The target was a glutathione S-transferase domain protein from Actinomycetes.

Target sequence: MAAHHCELLAHICGEAEWLAAQASSAHTPPSLEEVGFIHLSAPRQVHVPANLLYAGRDDLVLLLVEPGRIEAPIRWEQGVPPAADGSLFPHLYGPLPCAAVRGARPYRPGPDGAFAPLEL

Starting nanobody, numbered sequentially along the chain: QVQLVETGGGLVQPGGSLKLSCAASGSLSDLAALGWYRQAPGKQRELVATMASNDITDSEDSVKGRFTISRDNAKNTVYLQMNSLKPEDTAVYYCNAIDRERPYIEYWGQGTQVTVSS

Predicted complex (target, then binder):
């Protein structure tokens, strides 16, 4: 029951999306309306969807998210697409308040063209 | 809205080969994270092979060296070449893809049955 306040989650979005979220105090990407949740990752997972879905993008931002500052439910569910190792991914069933974002940084692939595991 | 249709399944003897096809109703350039999954009776659906948006492929350990995912952009078709088939490969095989512009929308085919039996 003791909170793991130092355990952060990660979210990938576009630079323009993050700018818009800051203007409105919450991040409400289209996935929330269209499929009901926002895709999050554990920090150790985030390079997996990045490499799978976002190759060639140079406009990404990685948000570090404190789940304890989020009111909406976070459910650990099968990823989209499902992960090879059966790992679950955190899905946020509501808006991501900007107050829950502890950091935002450009998220770019390394020299080999691949996104590396996140080091915090 | 993209439709995916699998073909090429069937009955094959152990050691045999099959090539599955997944025809997409639109351009493959509009899709990311192309994949093949399978589900045996009473089991959960499991990943077989993927092709990432940068065209790097990966496959599940039990099929490594035997199964190869590929694509033909001119035909808007994704393939799974299956060699050295074993009875434990018996399953319904599903094609999967993610929308490139909306990478939270996934598309599934209806599946094609592969049965490996002597």
């Amino acid at each position: 029951m003791a909170a793991h306040h130092c355990e952060l989650l990660a979210h990938i979005c576009g630079e323009a999306e993050w700018l818009a979220a800051q203007a409105s105090s919450a991040h409400t990407p289209p996935s929330l309306e269209e499929v009901g949740f926002i895709h999050l990752s554990a920090p150790r997972q985030v390079h997996v969807p990045a490499n799978l879905l976002y190759a060639g993008r140079d406009d990404l931002v990685l948000l570090l998210v404190e789940p304890g500052r989020i009111e909406a439910p976070i459910r650990w569910e099968q990823g989209v697409p499902p992960a090879a190792d059966g790992s679950l991914f955190p899905h946020l069933y509501g808006p991501l308040p900007c107050a829950a974002v502890r950091g935002a940084r450009p998220y770019r692939p390394g020299p080999d063209g691949a996104f590396a595991p996140l080091e915090l | 809205q993209v439709q995916l249709v699998e073909t090429g399944g069937g009955l094959v003897q152990p050691g045999g080969s099959l090539k599955l096809s997944c025809a997409a109703s639109g351009s493959l350039s509009d899709l990311a994270a192309l994949g093949w999954y399978r589900q045996a009776p009473g089991k959960q659906r499991e990943l077989v092979a993927t092709m990432a948006s940068n065209d790097i492929t990966d496959s599940e350990d039990s099929v490594k060296g035997r199964f190869t995912i590929s694509r033909d952009n001119a035909k808007n078709t994704v393939y799974l070449q299956m060699n050295s088939l074993k009875p434990e490969d018996t399953a319904v095989y599903y094609c999967n893809a993610i929308d490139r512009e909306r990478p939270y929308i996934e598309y599934w085919g209806q599946g094609t049955q592969v049965t490996v039996s002597s």

All structures and binding effects described here were predicted by computation, and none was measured in a laboratory.

## Variant 1

With N54->W and Y104->R, the nanobody was predicted to bind much more weakly than the starting design, the first parent sequence. In the parent, N54 in CDR2 lay against target A55. Y104 in CDR3 nestled among target P30, S31, E34, V35 and H39 and hydrogen-bonded to E34. The variant could not be placed reliably, so its contacts were unknown. Arginine may have replaced the ring poorly, or tryptophan may have been too bulky.

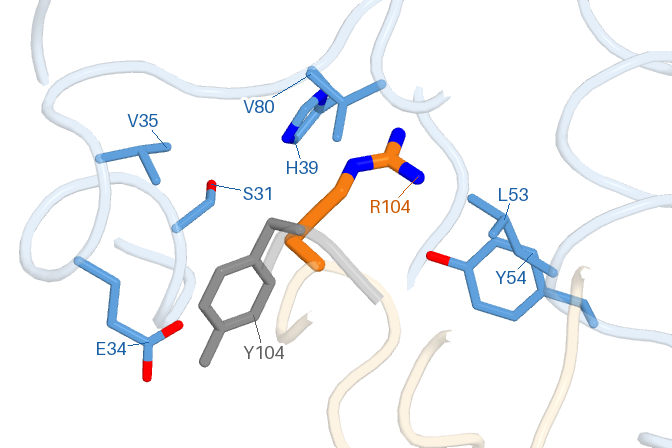
Y104->R beside target E34, V35 and H39, with the old side chain gray, the new one orange and target residues blue. Throughout, dashed lines are the polar contacts of just the one model drawn; only those that persist from model to model count as bonds in the text.

## Variant 2

M51->V, N54->W and P103->L also gave much weaker predicted binding, again without a dependable pose. Binder M51 had only grazed target L52, whereas P103 had rested against target L53 and Y54. Losing proline could have loosened CDR3, but N54->W, shared with variant 1, was also a suspect.

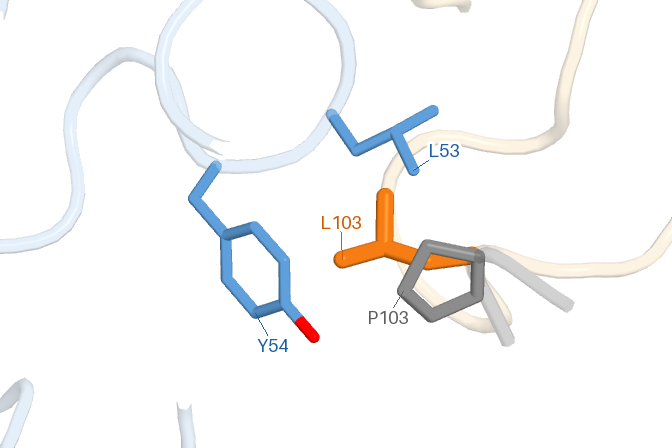
P103->L near target L53 and Y54.

## Variant 3

The variant carrying A33->N and S53->P was predicted to bind far more weakly. Binder A33 in CDR1 had touched target L52, and binder S53 had hydrogen-bonded to the backbone of target L52 and A55. No trustworthy pose emerged. Asparagine may have suited the leucine surface poorly, and proline may have distorted CDR2.

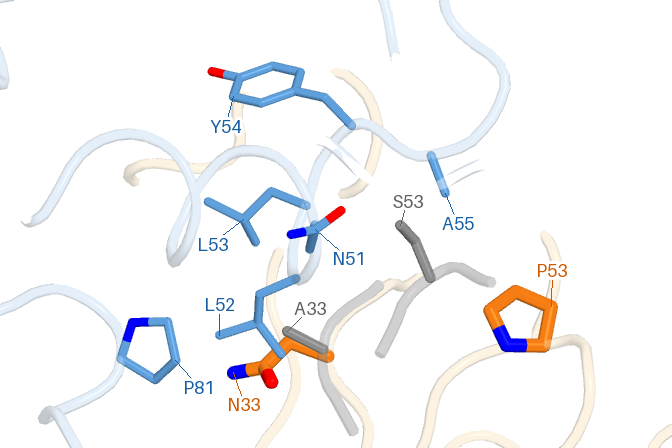
S53->P and A33->N near target L52, L53 and A55, with the variant laid onto the parent's pose.

## Variant 4

S53->A with E106->A left predicted binding about the same, and the parent was retained. Binder A53 lost the serine's hydrogen bonds and its contact with target L53, while A106 in CDR3 only brushed target V80, where glutamate had rested. Neither original side chain appeared essential, although opposing effects could have cancelled.

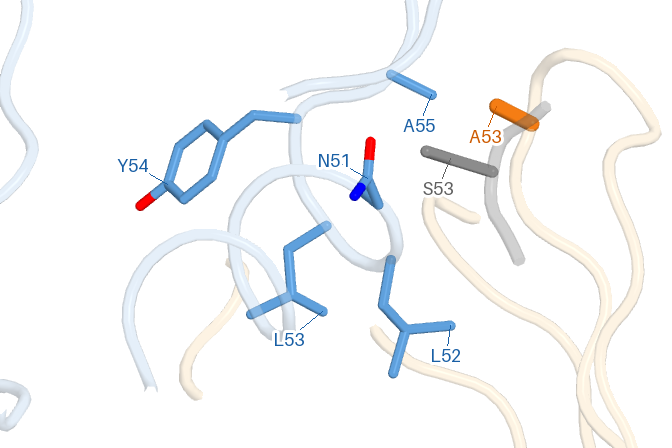
S53->A near target L52, L53 and A55.

## Variant 5

After A33->Y, A52->F and R102->Y, the nanobody was predicted to bind much more weakly. Both binder alanines had sat against target L52, and R102 in CDR3 had formed a salt bridge with target E34. The pose was too uncertain to read, but crowding around the leucine and loss of the charge pair were both plausible causes.

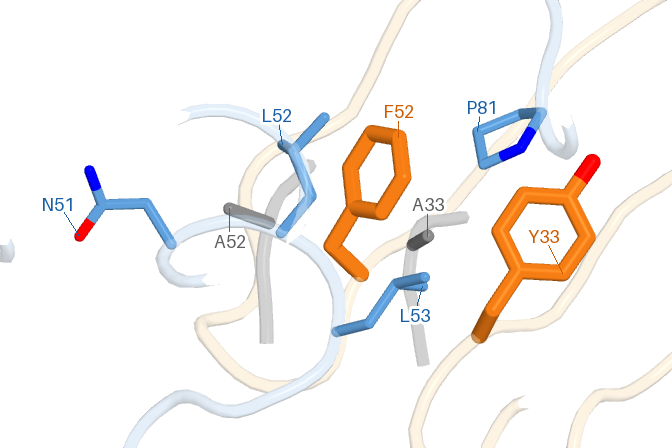
A52->F and A33->Y around target L52, L53 and P81.

## Variant 6

S53->L, R102->N and E106->I together weakened predicted binding. The new residues at binder positions 53 and 102 held no lasting contact, so the backbone hydrogen bonds and the salt bridge to target E34 disappeared. Binder I106 reached target V80 and P81, but framework Y37 lost its hydrogen bond to the target P82 backbone. Since variant 4 had tolerated losing the serine, the missing salt bridge was a likelier cost.

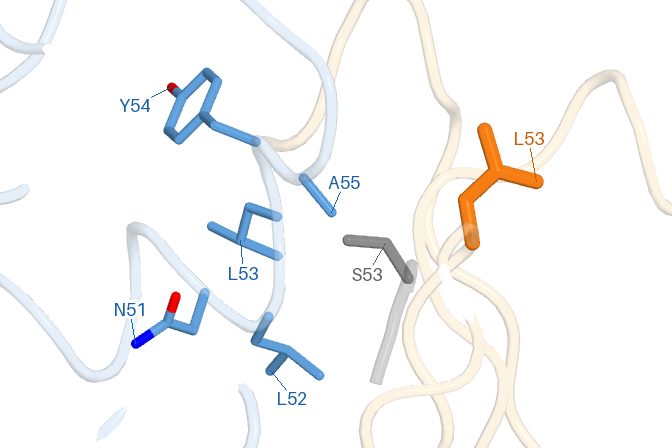
S53->L near target L52, L53 and A55.

## Variant 7

A33->S, N54->L and I105->L produced a variant predicted to bind more weakly. Binder S33 still met target L52, L54 still met target A55, and L105 skimmed target E34 as well as V35. Binder S53 lost its hydrogen bonds, but that loss had been tolerated in variant 4, so the contacts did not clearly explain the decline.

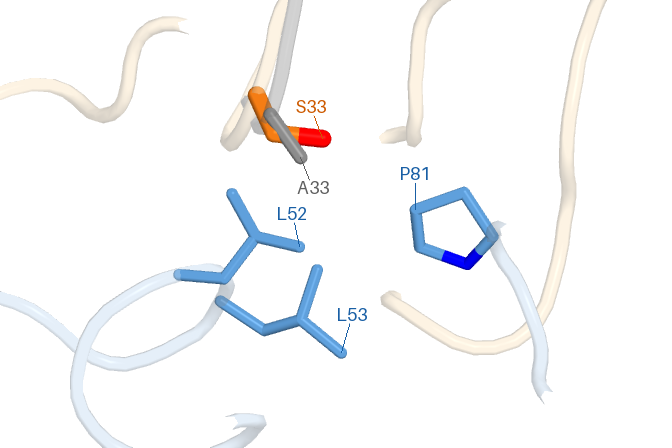
A33->S near target L52, L53 and P81.

## Variant 8

With T50->N and D55->G in CDR2, the nanobody was predicted to bind more tightly, and this became the parent sequence. Neither old residue had made a consistent contact. Binder N50 now lightly touched target L52, while G55 stayed clear of the target. Glycine may have eased a turn in the loop, but the small contact change left the cause open.

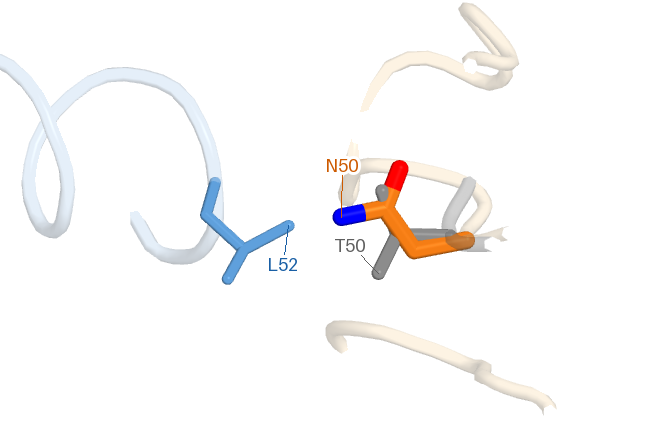
T50->N beside target L52.

## Variant 9

L31->F and I56->R gave tighter predicted binding, and both were carried forward. Binder position 31 in CDR1 remained off the target, and R56 in CDR2 gained just a glancing contact with target A114. Binder N50 settled more fully against target L52, while S53 lost its hydrogen bonds. The benefit may have been indirect, through loop shape, and those bonds again looked dispensable.

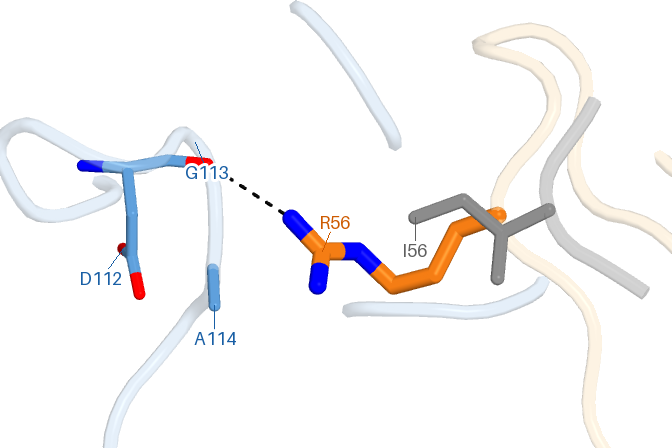
I56->R near target D112, G113 and A114.

## Variant 10

The pair N54->S and Y104->L was predicted to bind much more weakly than the new parent. Binder S54 scarcely reached target A55. L104 kept only target H39, giving up the tyrosine's contacts along P30 to V35 and its hydrogen bond to E34. Leucine lacks both the broad ring and the hydroxyl, which probably accounted for much of the loss.

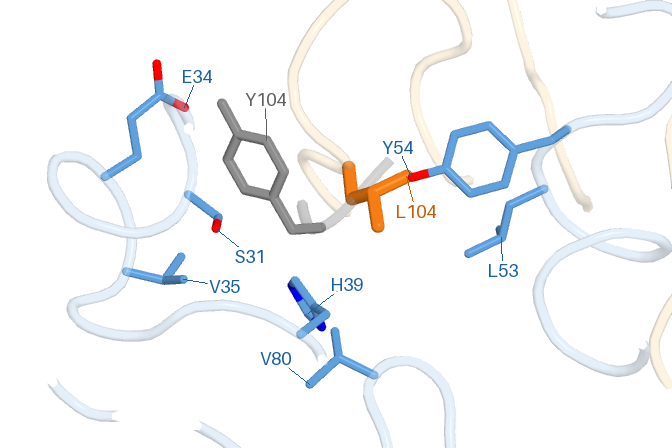
Y104->L near target S31, E34, V35 and H39.

## Variant 11

Predicted binding fell sharply with N50->F and E106->I. Binder F50 still met target L52, and I106 added target P81 to its V80 contact. Binder I98 gained contact with target L52 while binder A52 lost it, suggesting that the ring had displaced its neighbor. However, E106->I had also been in the weaker variant 6 and could have contributed.

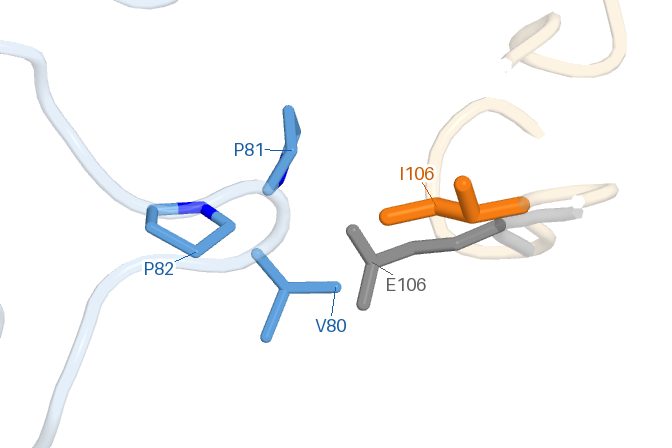
E106->I near target V80, P81 and P82.

## Variant 12

N54->R, Y104->L and I105->R yielded a nanobody predicted to bind far more weakly. Its pose shifted: binder R54 left target A55, and L104 moved to target L53 and Y54. Binder R105 met target P30 and formed a salt bridge with E34, but binder A33 lost target L52 and Y37 no longer lay against target P82. The new charge pair apparently could not offset the missing tyrosine and altered fit.

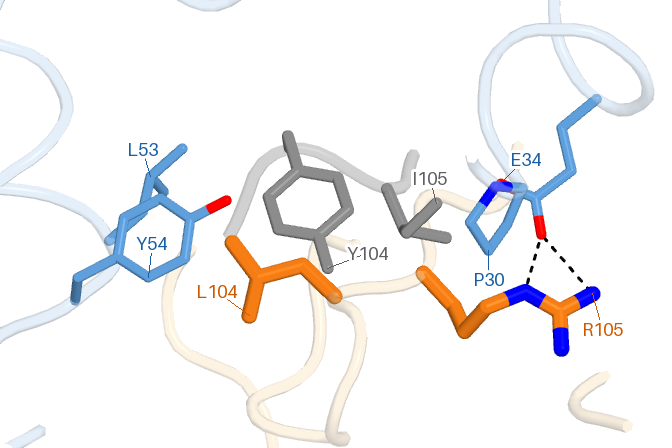
Y104->L and I105->R near target P30, E34, L53 and Y54, with the old binder laid onto the new pose.

## Variant 13

The variant with D58->N, N96->I and E106->A was predicted to bind more tightly and became the parent sequence. Binder position 58 stayed off the target. At the base of CDR3, I96 pressed against target P81, which asparagine had only grazed. Binder A106 kept a faint contact with target V80, and Y104 lost target P30. Pairing isoleucine with the nonpolar proline ring was a plausible gain, though no variant isolated it.

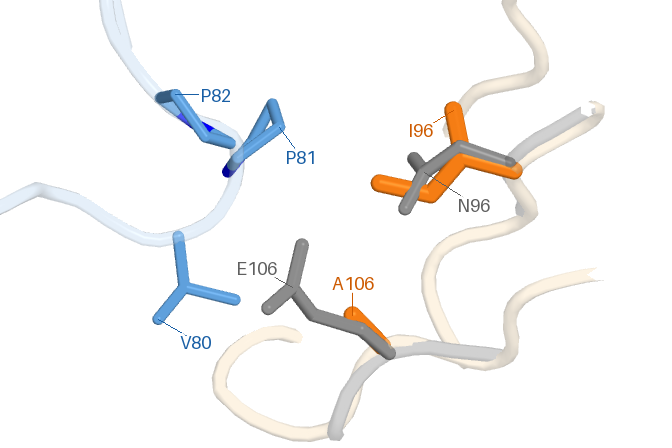
E106->A and N96->I near target V80, P81 and P82.

## Variant 14

Much weaker binding was predicted for A52->I, I96->V and I98->Y. The shorter binder V96 no longer reached target P81, Y98 kept the isoleucine's contacts with target L53 and P81, and I52 touched target N51 as well as L52. Elsewhere, binder Y37 lost its hydrogen bond, L47 left target A84, and N50 left target L52. The larger side chains may have pushed the surfaces out of register.

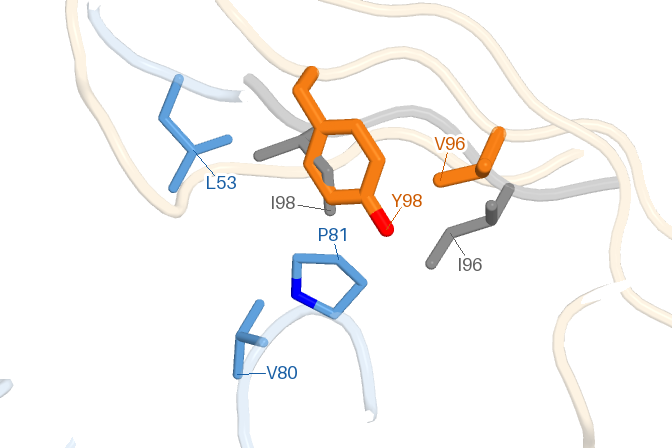
I98->Y and I96->V near target L53, V80 and P81.

## Variant 15

A33->Y with A52->F was predicted to bind much more weakly. Both rings touched target L52, and Y33 also reached target P81, but binder N50 and Y37 lost their respective contacts with those residues. Unlike variant 5, this one kept R102, suggesting that the aromatic pair was harmful by itself, probably through crowding.

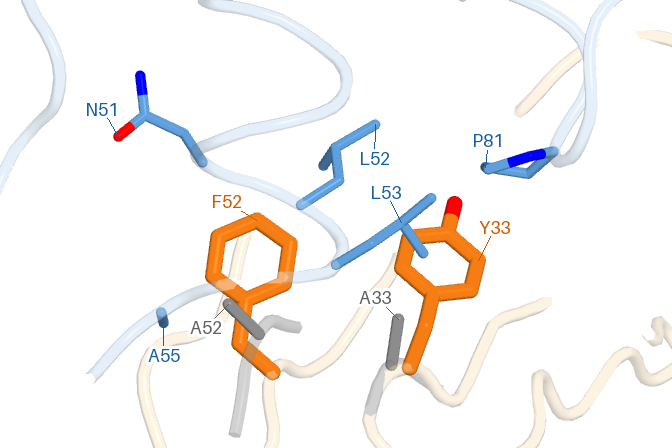
A33->Y and A52->F around target L52, L53 and P81.

## Variant 16

On introducing A33->W and N50->L, predicted binding became far weaker. Both original binder residues had bordered target L52, and the variant had no credible pose. Tryptophan probably exceeded the available space, although leucine's share was unknown.

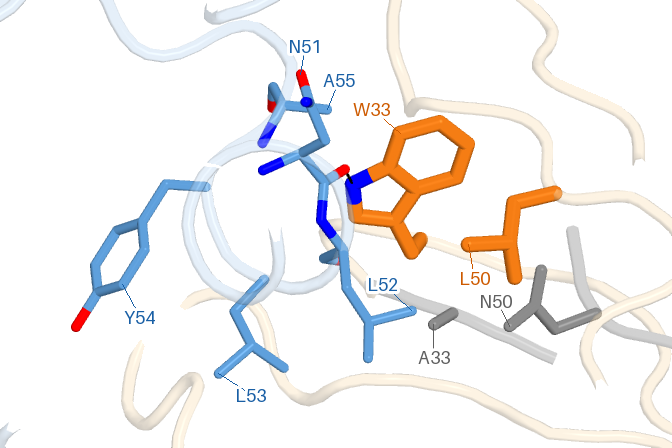
A33->W and N50->L near target N51, L52 and L53.

## Variant 17

A33->P and I105->L led to a design predicted to bind much more weakly. Binder P33 added target L53 to its L52 contact, but binder A32 and I98 both lost target L53. L105 only skimmed target E34 and V35. Proline may have reshaped CDR1, though I105->L had also accompanied the decline in variant 7.

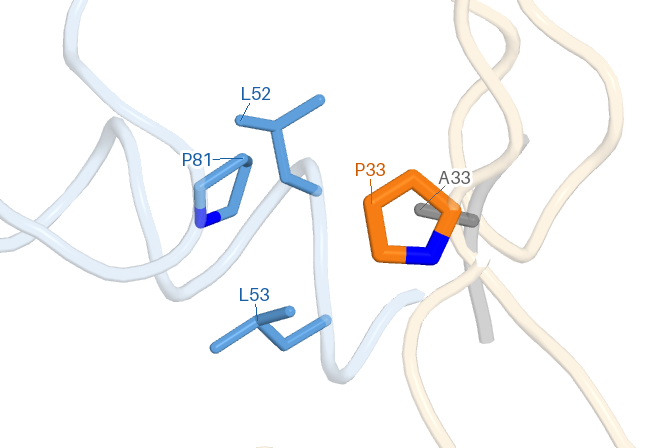
A33->P near target L52, L53 and P81.

## Final design and target preferences

Variant 13 was the best design, predicted to bind much more tightly than the start and with a confidently modelled interface. It carried L31->F, T50->N, D55->G, I56->R, D58->N, N96->I and E106->A.

Final sequence: QVQLVETGGGLVQPGGSLKLSCAASGSLSDFAALGWYRQAPGKQRELVANMASNGRTNSEDSVKGRFTISRDNAKNTVYLQMNSLKPEDTAVYYCIAIDRERPYIAYWGQGTQVTVSS

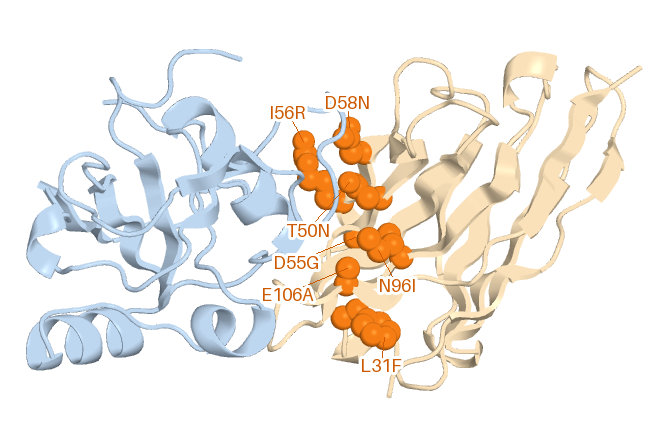
The final complex, with the target pale blue, the binder pale orange and side chains differing from the start as orange spheres.

The predictions favored compact side chains around target L52 and L53: alanine at binder positions 32, 33 and 52, asparagine at 50, isoleucine at 98 and proline at 103. Beside target E34, they favored binder R102 for its salt bridge and Y104 for its ring and hydrogen bond. The target's loop from P81 to A84 suited nonpolar and aromatic partners, namely binder I96 and framework Y37, L47 and W108. Binder N54 remained against target A55, while the S53 hydrogen bonds and the E106 side chain appeared expendable.

The predictions disfavored aromatic bulk at binder positions 33, 50 and 52, and every variant replacing A33, N54, R102, P103 or Y104 was predicted to bind more weakly. Because substitutions always came in groups, these preferences were inferences. Added contacts did not reliably help, especially when they came at the expense of a neighbor's.